# Shaping a nanobody against the helix and strands of HypA

An aspartate stood out at the edge of this binding site, placing a negative charge at the start of a strand that continued with a leucine and two valines. Beside that strand lay a helix bearing isoleucines and glutamates. The target was HypA from Bacteroidota, a hydrogenase maturation factor, and the binder was a nanobody. All structures and effects on binding described here were computed, and none has been tested by experiment.

Target sequence: MKKKHMHELSIAVNIVEIAEEEAKRAGVGEVLEITLEIGSLSGIVREALEFALGEAKKDSVLQNSEIKITEIKAMAKCSSCGNEFEAREVYDPCTKCDNPFSDIISGKDLVVRSIVI

Starting nanobody sequence: EVQLVESGGGLVQPGGSLRLSCAASGRLFRYLSTAWFRQAPGQEREFVAGIRASDGSTLYADSVRGRFTNSRDNSKNTLYLQMNSLRAEDTAVYYCAAVLAVGGYDGGYPSRYAYWGQGTLVTVSS

Backbone model:
């Protein structure tokens, strides 16, 4: 639990840093909106991230921003037949040919999708 | 904002080697998950190779695995694609693409990338 709490808090701090750098580049003091995209295989607990962001955004360009979070399903591509399928676990076998080897092609991360200034 | 500039394209014989570079501007380089895509005339953009921002892990398209190596140099804010054993079908405009991510990002789909370079042409002539 300690390491997992540090994970979402560290992510929240990194999100604030990204927003601060974009605001600085644009010459503004506040961000209007930030949109985050959480992959289903990212290991990020949405509620824990929301709590961590509530703390990390204080006295930052995000303090009064609208923060939008969307969740996406992870997708894999079979290394044998090329079938693209939803990956519910990192090592799910291909849904078409049952090959146990695939590459996760989306959904293993948190993406800063947009920042509205 | 992130700006990407590719270089290193050119004419090369089959079996030859070429190294592409992608210079990234800005202070957010450490948060960039990046990929190389390519587009041959009349074809859709095709994923070639990617690097996750969080751990530096790499992913390759099957068509280039074992022949291409991507890497990044954080001190120069630069991405590299070393292309060996080149074939005529590797002829394409090669693009560097990036997205701001916290954690890893595999990046198999072009629509998931926000920043794109102008491209550099690689011609493999037999």

Residues are numbered sequentially along each chain, without an antibody numbering scheme. In the starting model, the binder's CDR1 loop lay against the helix, where its L28 and Y31 contacted target I18 and its R27 and R30 formed salt bridges with target E21 and E17. CDR3 followed the strand, with binder L100 and V102 making backbone hydrogen bonds to target V112 and L110. Each candidate was compared with its parent, the best design up to that point.

## The helix face and the start of the strand

The first candidate combined L28Y in CDR1 with R112M in CDR3, and it ranked far worse than the parent. Binder L28 had rested against target I18, E21 and E22, while binder R112 had formed a salt bridge with target E37 and a backbone hydrogen bond with R113. The candidate could not be placed reliably on the target, so its new contacts were unknown. Extra bulk at the helix or loss of the charge pair could have been responsible.

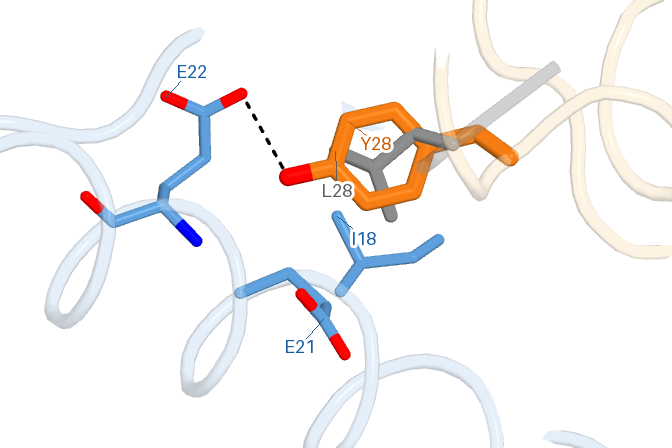
The L28Y substitution beside target I18, E21 and E22, with the old side chain in gray, the new one in orange and target residues in blue. Dashes in these pictures mark polar contacts in a single prediction; the text goes by what most predictions agree on, which may be fewer bonds.

Y105S, in CDR3, was predicted to be harmless, leaving the ranking about the same. The tyrosine had made a backbone hydrogen bond with target D109, whereas the serine only grazed that residue. The aromatic ring therefore seemed to contribute little, and the starting design remained the parent.

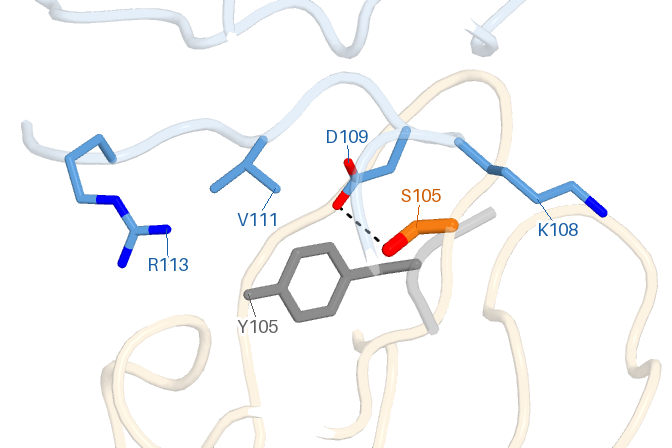
The Y105S substitution with target K108, D109, V111 and R113.

Y105K, at the same position, ranked better. The lysine also lacked the hydrogen bond and made only glancing contact with target K108 and D109. Elsewhere, binder R27, V99 and L100 gained packing against target R25, V111 and I18, respectively, while binder L28 lost contact with E21 and binder Y31 with N14. Since serine had brought no gain, removing the ring was unlikely to be the whole reason. Attraction to D109 or a shift in the binder's seating may have helped, though the contacts did not settle the matter. Y105K was carried forward.

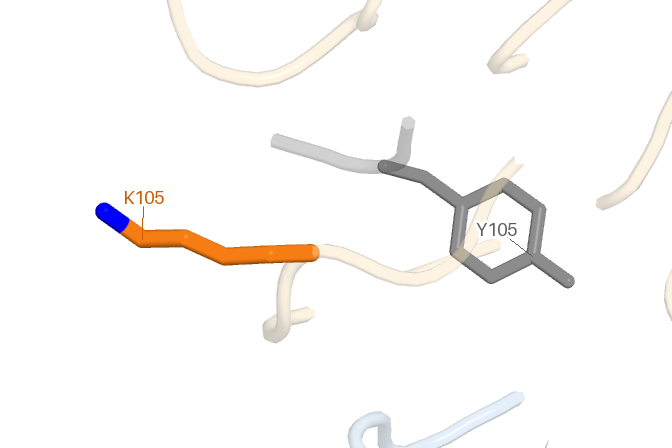
The Y105K substitution, with the old binder laid onto the new pose.

Pairing L28Y with the CDR3 substitution A114G gave a large predicted loss. Binder Y28 kept the leucine's contact with target I18, added packing against E21 and hydrogen bonded to E22. Its neighbor R27, however, lost a salt bridge with target E21 and its packing against K24 and R25. Binder G114 brushed target R113, where the alanine had made no lasting contact. The tyrosine may have displaced its neighbor, or the glycine may have loosened CDR3, and the pair was not kept.

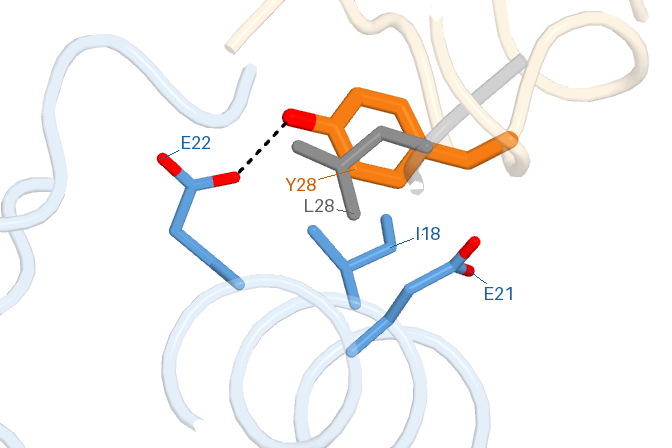
The L28Y substitution with target I18, E21 and E22.

## CDR3 along the strands

A101R and A114H, both in CDR3, were together strongly favored by the calculation. Binder A101 had only skimmed target D109, L110 and V111, but the arginine lay against D109 and formed a salt bridge with it. Binder H114 packed against target V111 and R113 and hydrogen bonded to R113, contacts the alanine had lacked. Binder S111 also gained a hydrogen bond to the backbone of target I105, and binder Y31 gained contact with E21.

Both longer side chains plausibly reached surface that a methyl group could not, one matching an acid and the other offering a flat, polar ring. Neither was tried alone, so the credit belonged to the pair. Both joined Y105K in the new parent.

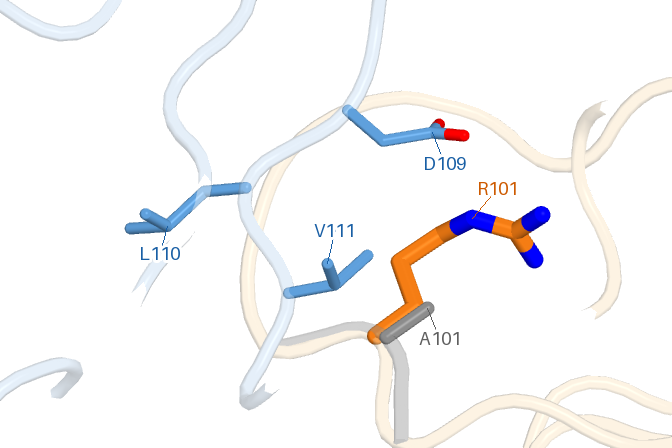
The A101R substitution with target D109, L110 and V111.

With G103S and Y115S, also in CDR3, the ranking was essentially unchanged. Binder S103 preserved the glycine's backbone hydrogen bond with target L110 and added some packing against it. Binder position 115 had no consistent target contact as either tyrosine or serine, and framework residue E1 lost its backbone hydrogen bond to target E22. A small side chain at 103 appeared compatible with the strand pairing, but the parent was retained.

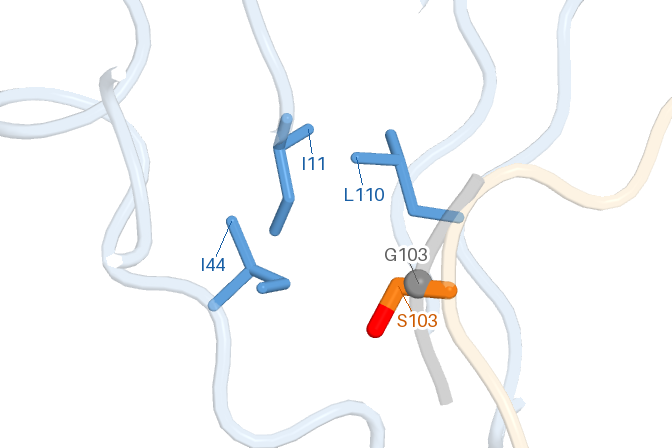
The G103S substitution with target I11, I44 and L110.

G107T was predicted to be harmful. This CDR3 glycine had no stable target contact in the parent, and the threonine scarcely reached target I104, while binder E1 again lost its bond to E22. These contacts explained little. Threonine branches close to the backbone, so it may have restricted a loop shape that glycine allowed.

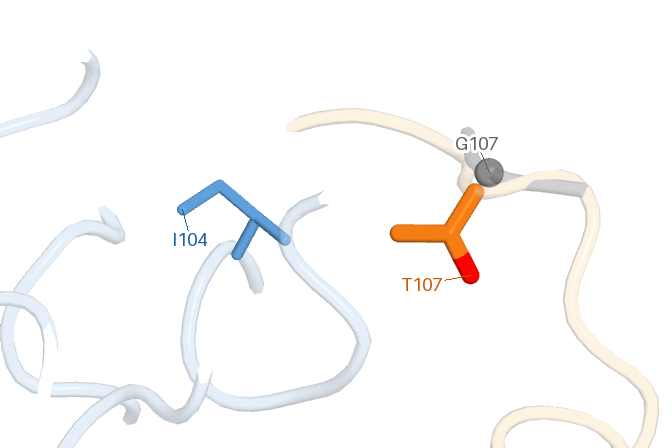
The G107T substitution near target I104.

## Where the two loops met the helix and strands

A candidate carrying L28G in CDR1 and S111F in CDR3 was expected to be a much weaker binder. In the parent, L28 had contacted target I18 and E21, and S111 had hydrogen bonded to the backbone of target I105. No dependable model of the new complex emerged. Glycine removed a hydrophobic side chain and phenylalanine replaced a small hydroxyl-bearing one with a bulky ring, so either could have disrupted the fit.

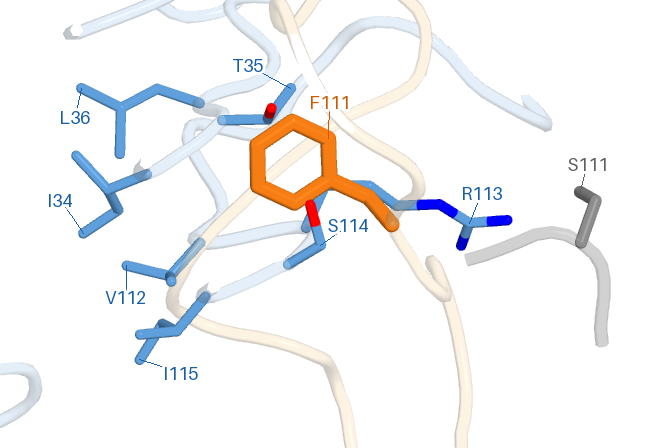
The S111F substitution, with the candidate laid onto the parent's pose and target I34, T35, L36, V112, R113, S114 and I115 drawn.

G104Y, in the middle of CDR3, ranked far worse. The glycine had lightly touched target S42, K108 and D109, while the tyrosine found no steady partner. The losses spread along the loop: binder V102 no longer packed against target I15, G103 lost its backbone bond with target L110, and S111 lost its bond to target I105. The loop probably needed glycine's small size or backbone freedom here to lie along the strand.

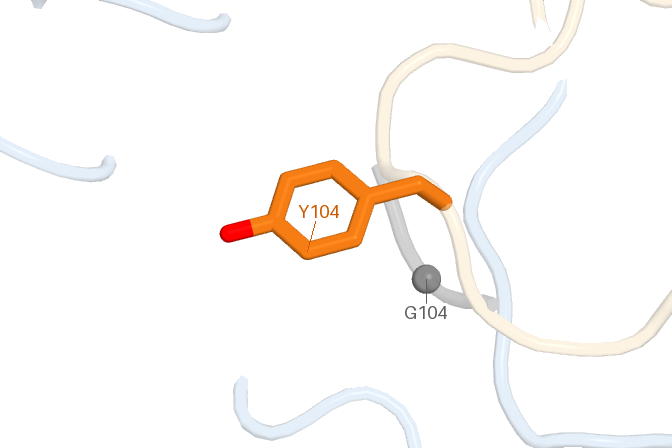
The G104Y substitution, with the old binder laid onto the new pose.

L28S in CDR1 together with V99I in CDR3 was disfavored. Binder position 99 packed against target V111 as either valine or isoleucine. The serine at 28 gave up the leucine's contact with target I18 and hardly met E21. Binder R27 also came away from target K24 and R25, although Y31 regained contact with target N14. Reduced hydrophobic cover on the helix was the more visible explanation, but a cost from V99I could not be excluded.

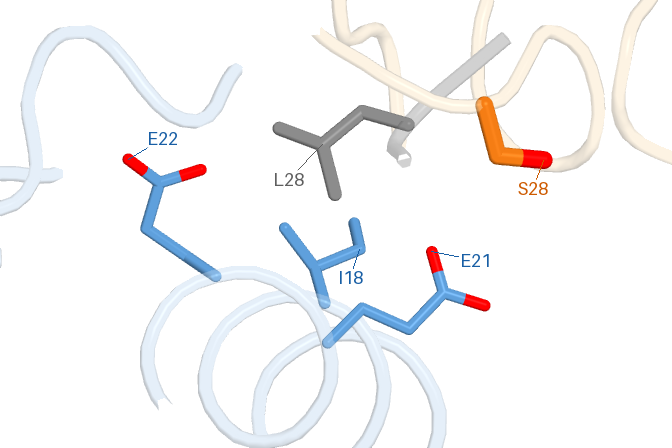
The L28S substitution with target I18, E21 and E22.

Combining G26A in CDR1 with L100Y in CDR3 produced a predicted loss. Binder Y100 retained the leucine's packing against target I18 and V112 and its backbone bond with V112, and it added a hydrogen bond to E22. Binder A26, like the glycine, only grazed target R25. Meanwhile, binder E1 lost its bond to E22, and R27 lost its packing against target K24 and R25. Either substitution might have nudged CDR1 along the helix at a cost that the new hydrogen bond did not repay.

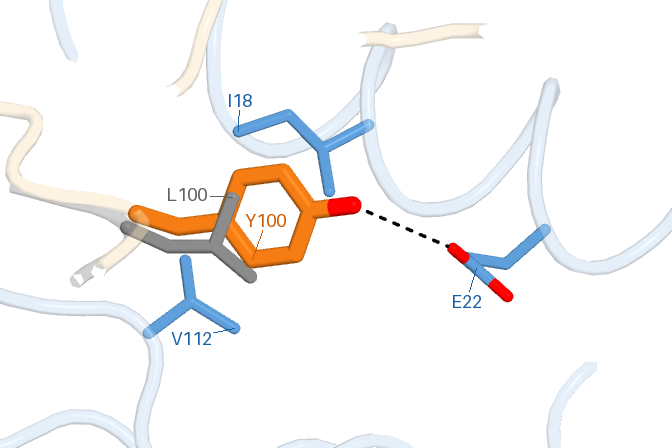
The L100Y substitution with target I18, E22 and V112.

Y31R, in CDR1, ranked worse. The tyrosine had lain across target E17, I18 and E21. The arginine still packed against I18 and E21, formed salt bridges with E17 and E21, and hydrogen bonded to target N14. Binder R30 gained a salt bridge with E21 too, but R27 lost its own along with its packing against target K24, and binder E1 lost its bond to E22. The CDR1 arginines may have competed for the same glutamates. Exposed salt bridges also often yield little, because charged groups must shed water to form them.

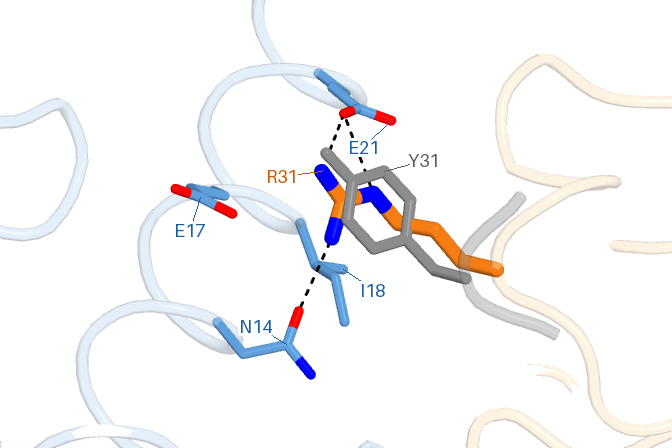
The Y31R substitution with target N14, E17, I18 and E21.

## The isoleucines of the strand and helix

The CDR3 pair V102R and Y109H was strongly disfavored. Binder V102 had nestled among target I11, I15 and L110 while bonding to the L110 backbone. Binder Y109 had packed against target D103 and I105 and hydrogen bonded to D103. The candidate's placement was too uncertain to reveal new contacts. Putting a long, charged side chain into a hydrophobic patch was a likely cause, though the histidine's share was unknown.

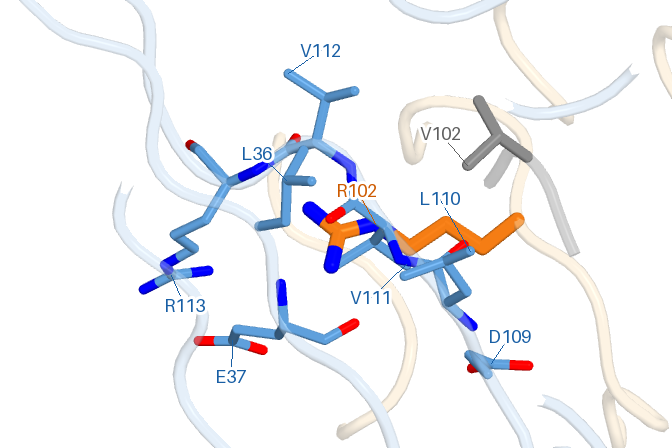
The V102R substitution, with the candidate laid onto the parent's pose and target L36, E37, D109, L110, V111, V112 and R113 drawn.

R112G, in CDR3, brought a predicted gain. In this parent the arginine had packed against target I105 and formed a salt bridge with D109, whereas the glycine merely brushed I105. The contacts alone did not explain the improvement. With binder R101 already paired to D109, a second arginine may have been redundant or repelled its neighbor. The earlier R112M was no test of this idea, since it had come with L28Y in a design lacking R101. R112G was carried forward.

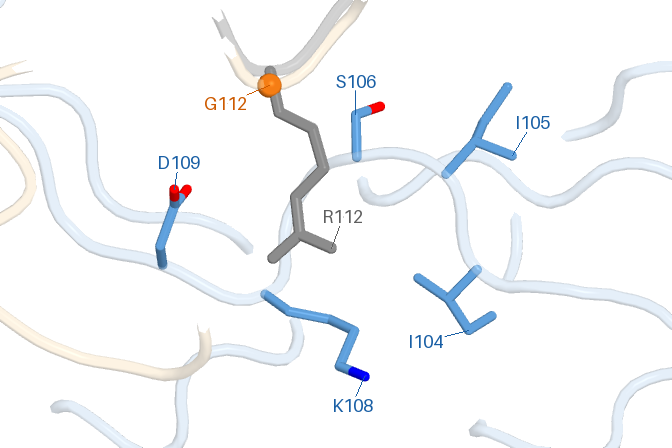
The R112G substitution with target I104, I105, S106, K108 and D109.

L28F, in CDR1, was expected to give a weaker binder than this new parent. The phenylalanine kept the leucine's contact with target I18 and extended to E22, while binder E1 lost its backbone hydrogen bond to that glutamate. Both side chains are hydrophobic, which suggested that size and shape mattered at this spot. The leucine stayed.

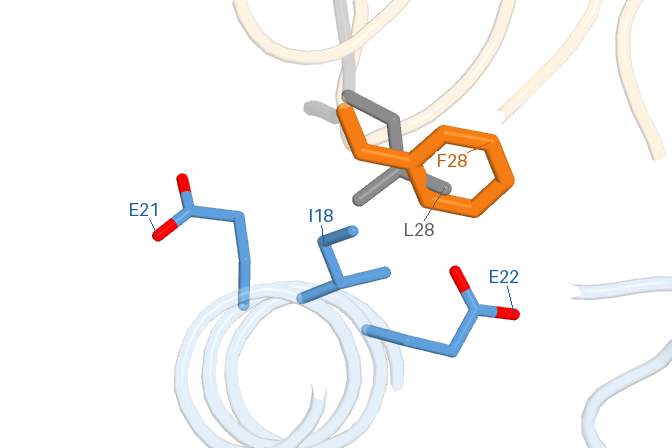
The L28F substitution with target I18, E21 and E22.

## The interface as a whole

The best design carried A101R, Y105K, R112G and A114H, all in CDR3. It ranked far better than the starting nanobody, and its interface was predicted with confidence.

Final nanobody sequence: EVQLVESGGGLVQPGGSLRLSCAASGRLFRYLSTAWFRQAPGQEREFVAGIRASDGSTLYADSVRGRFTNSRDNSKNTLYLQMNSLRAEDTAVYYCAAVLRVGGKDGGYPSGYHYWGQGTLVTVSS

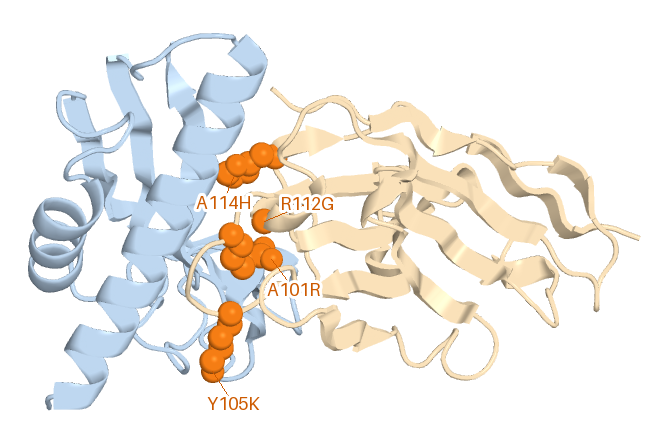
The whole final complex, with the target in pale blue, the binder in pale orange and the side chains that differ from the start as orange spheres.

The predictions favored a binder whose CDR3 paired with the target strand, with backbone hydrogen bonds from binder L100 to V112, from V102 and G103 to L110, and from K105 to K108. Aliphatic side chains at binder positions 99, 100 and 102 covered the adjoining hydrophobic surface, and binder Y109 and S111 held the stretch around target D103 and I105. Around that core, the calculation preferred lysine at 105, glycine at 112, and the combination of an arginine at 101 facing target D109 with a histidine at 114 against V111 and R113.

Against the helix, the predictions favored keeping leucine at binder position 28 and tyrosine at 31 over target I18, with binder R27 paired to E21. Every candidate that replaced L28 ranked lower, although only phenylalanine was tried alone. The predictions also argued against bulk at binder G104 or G107, another arginine at 31 and, less certainly, a charge at 102. Added hydrogen bonds and salt bridges were not enough when they came at the expense of existing contacts with the helix.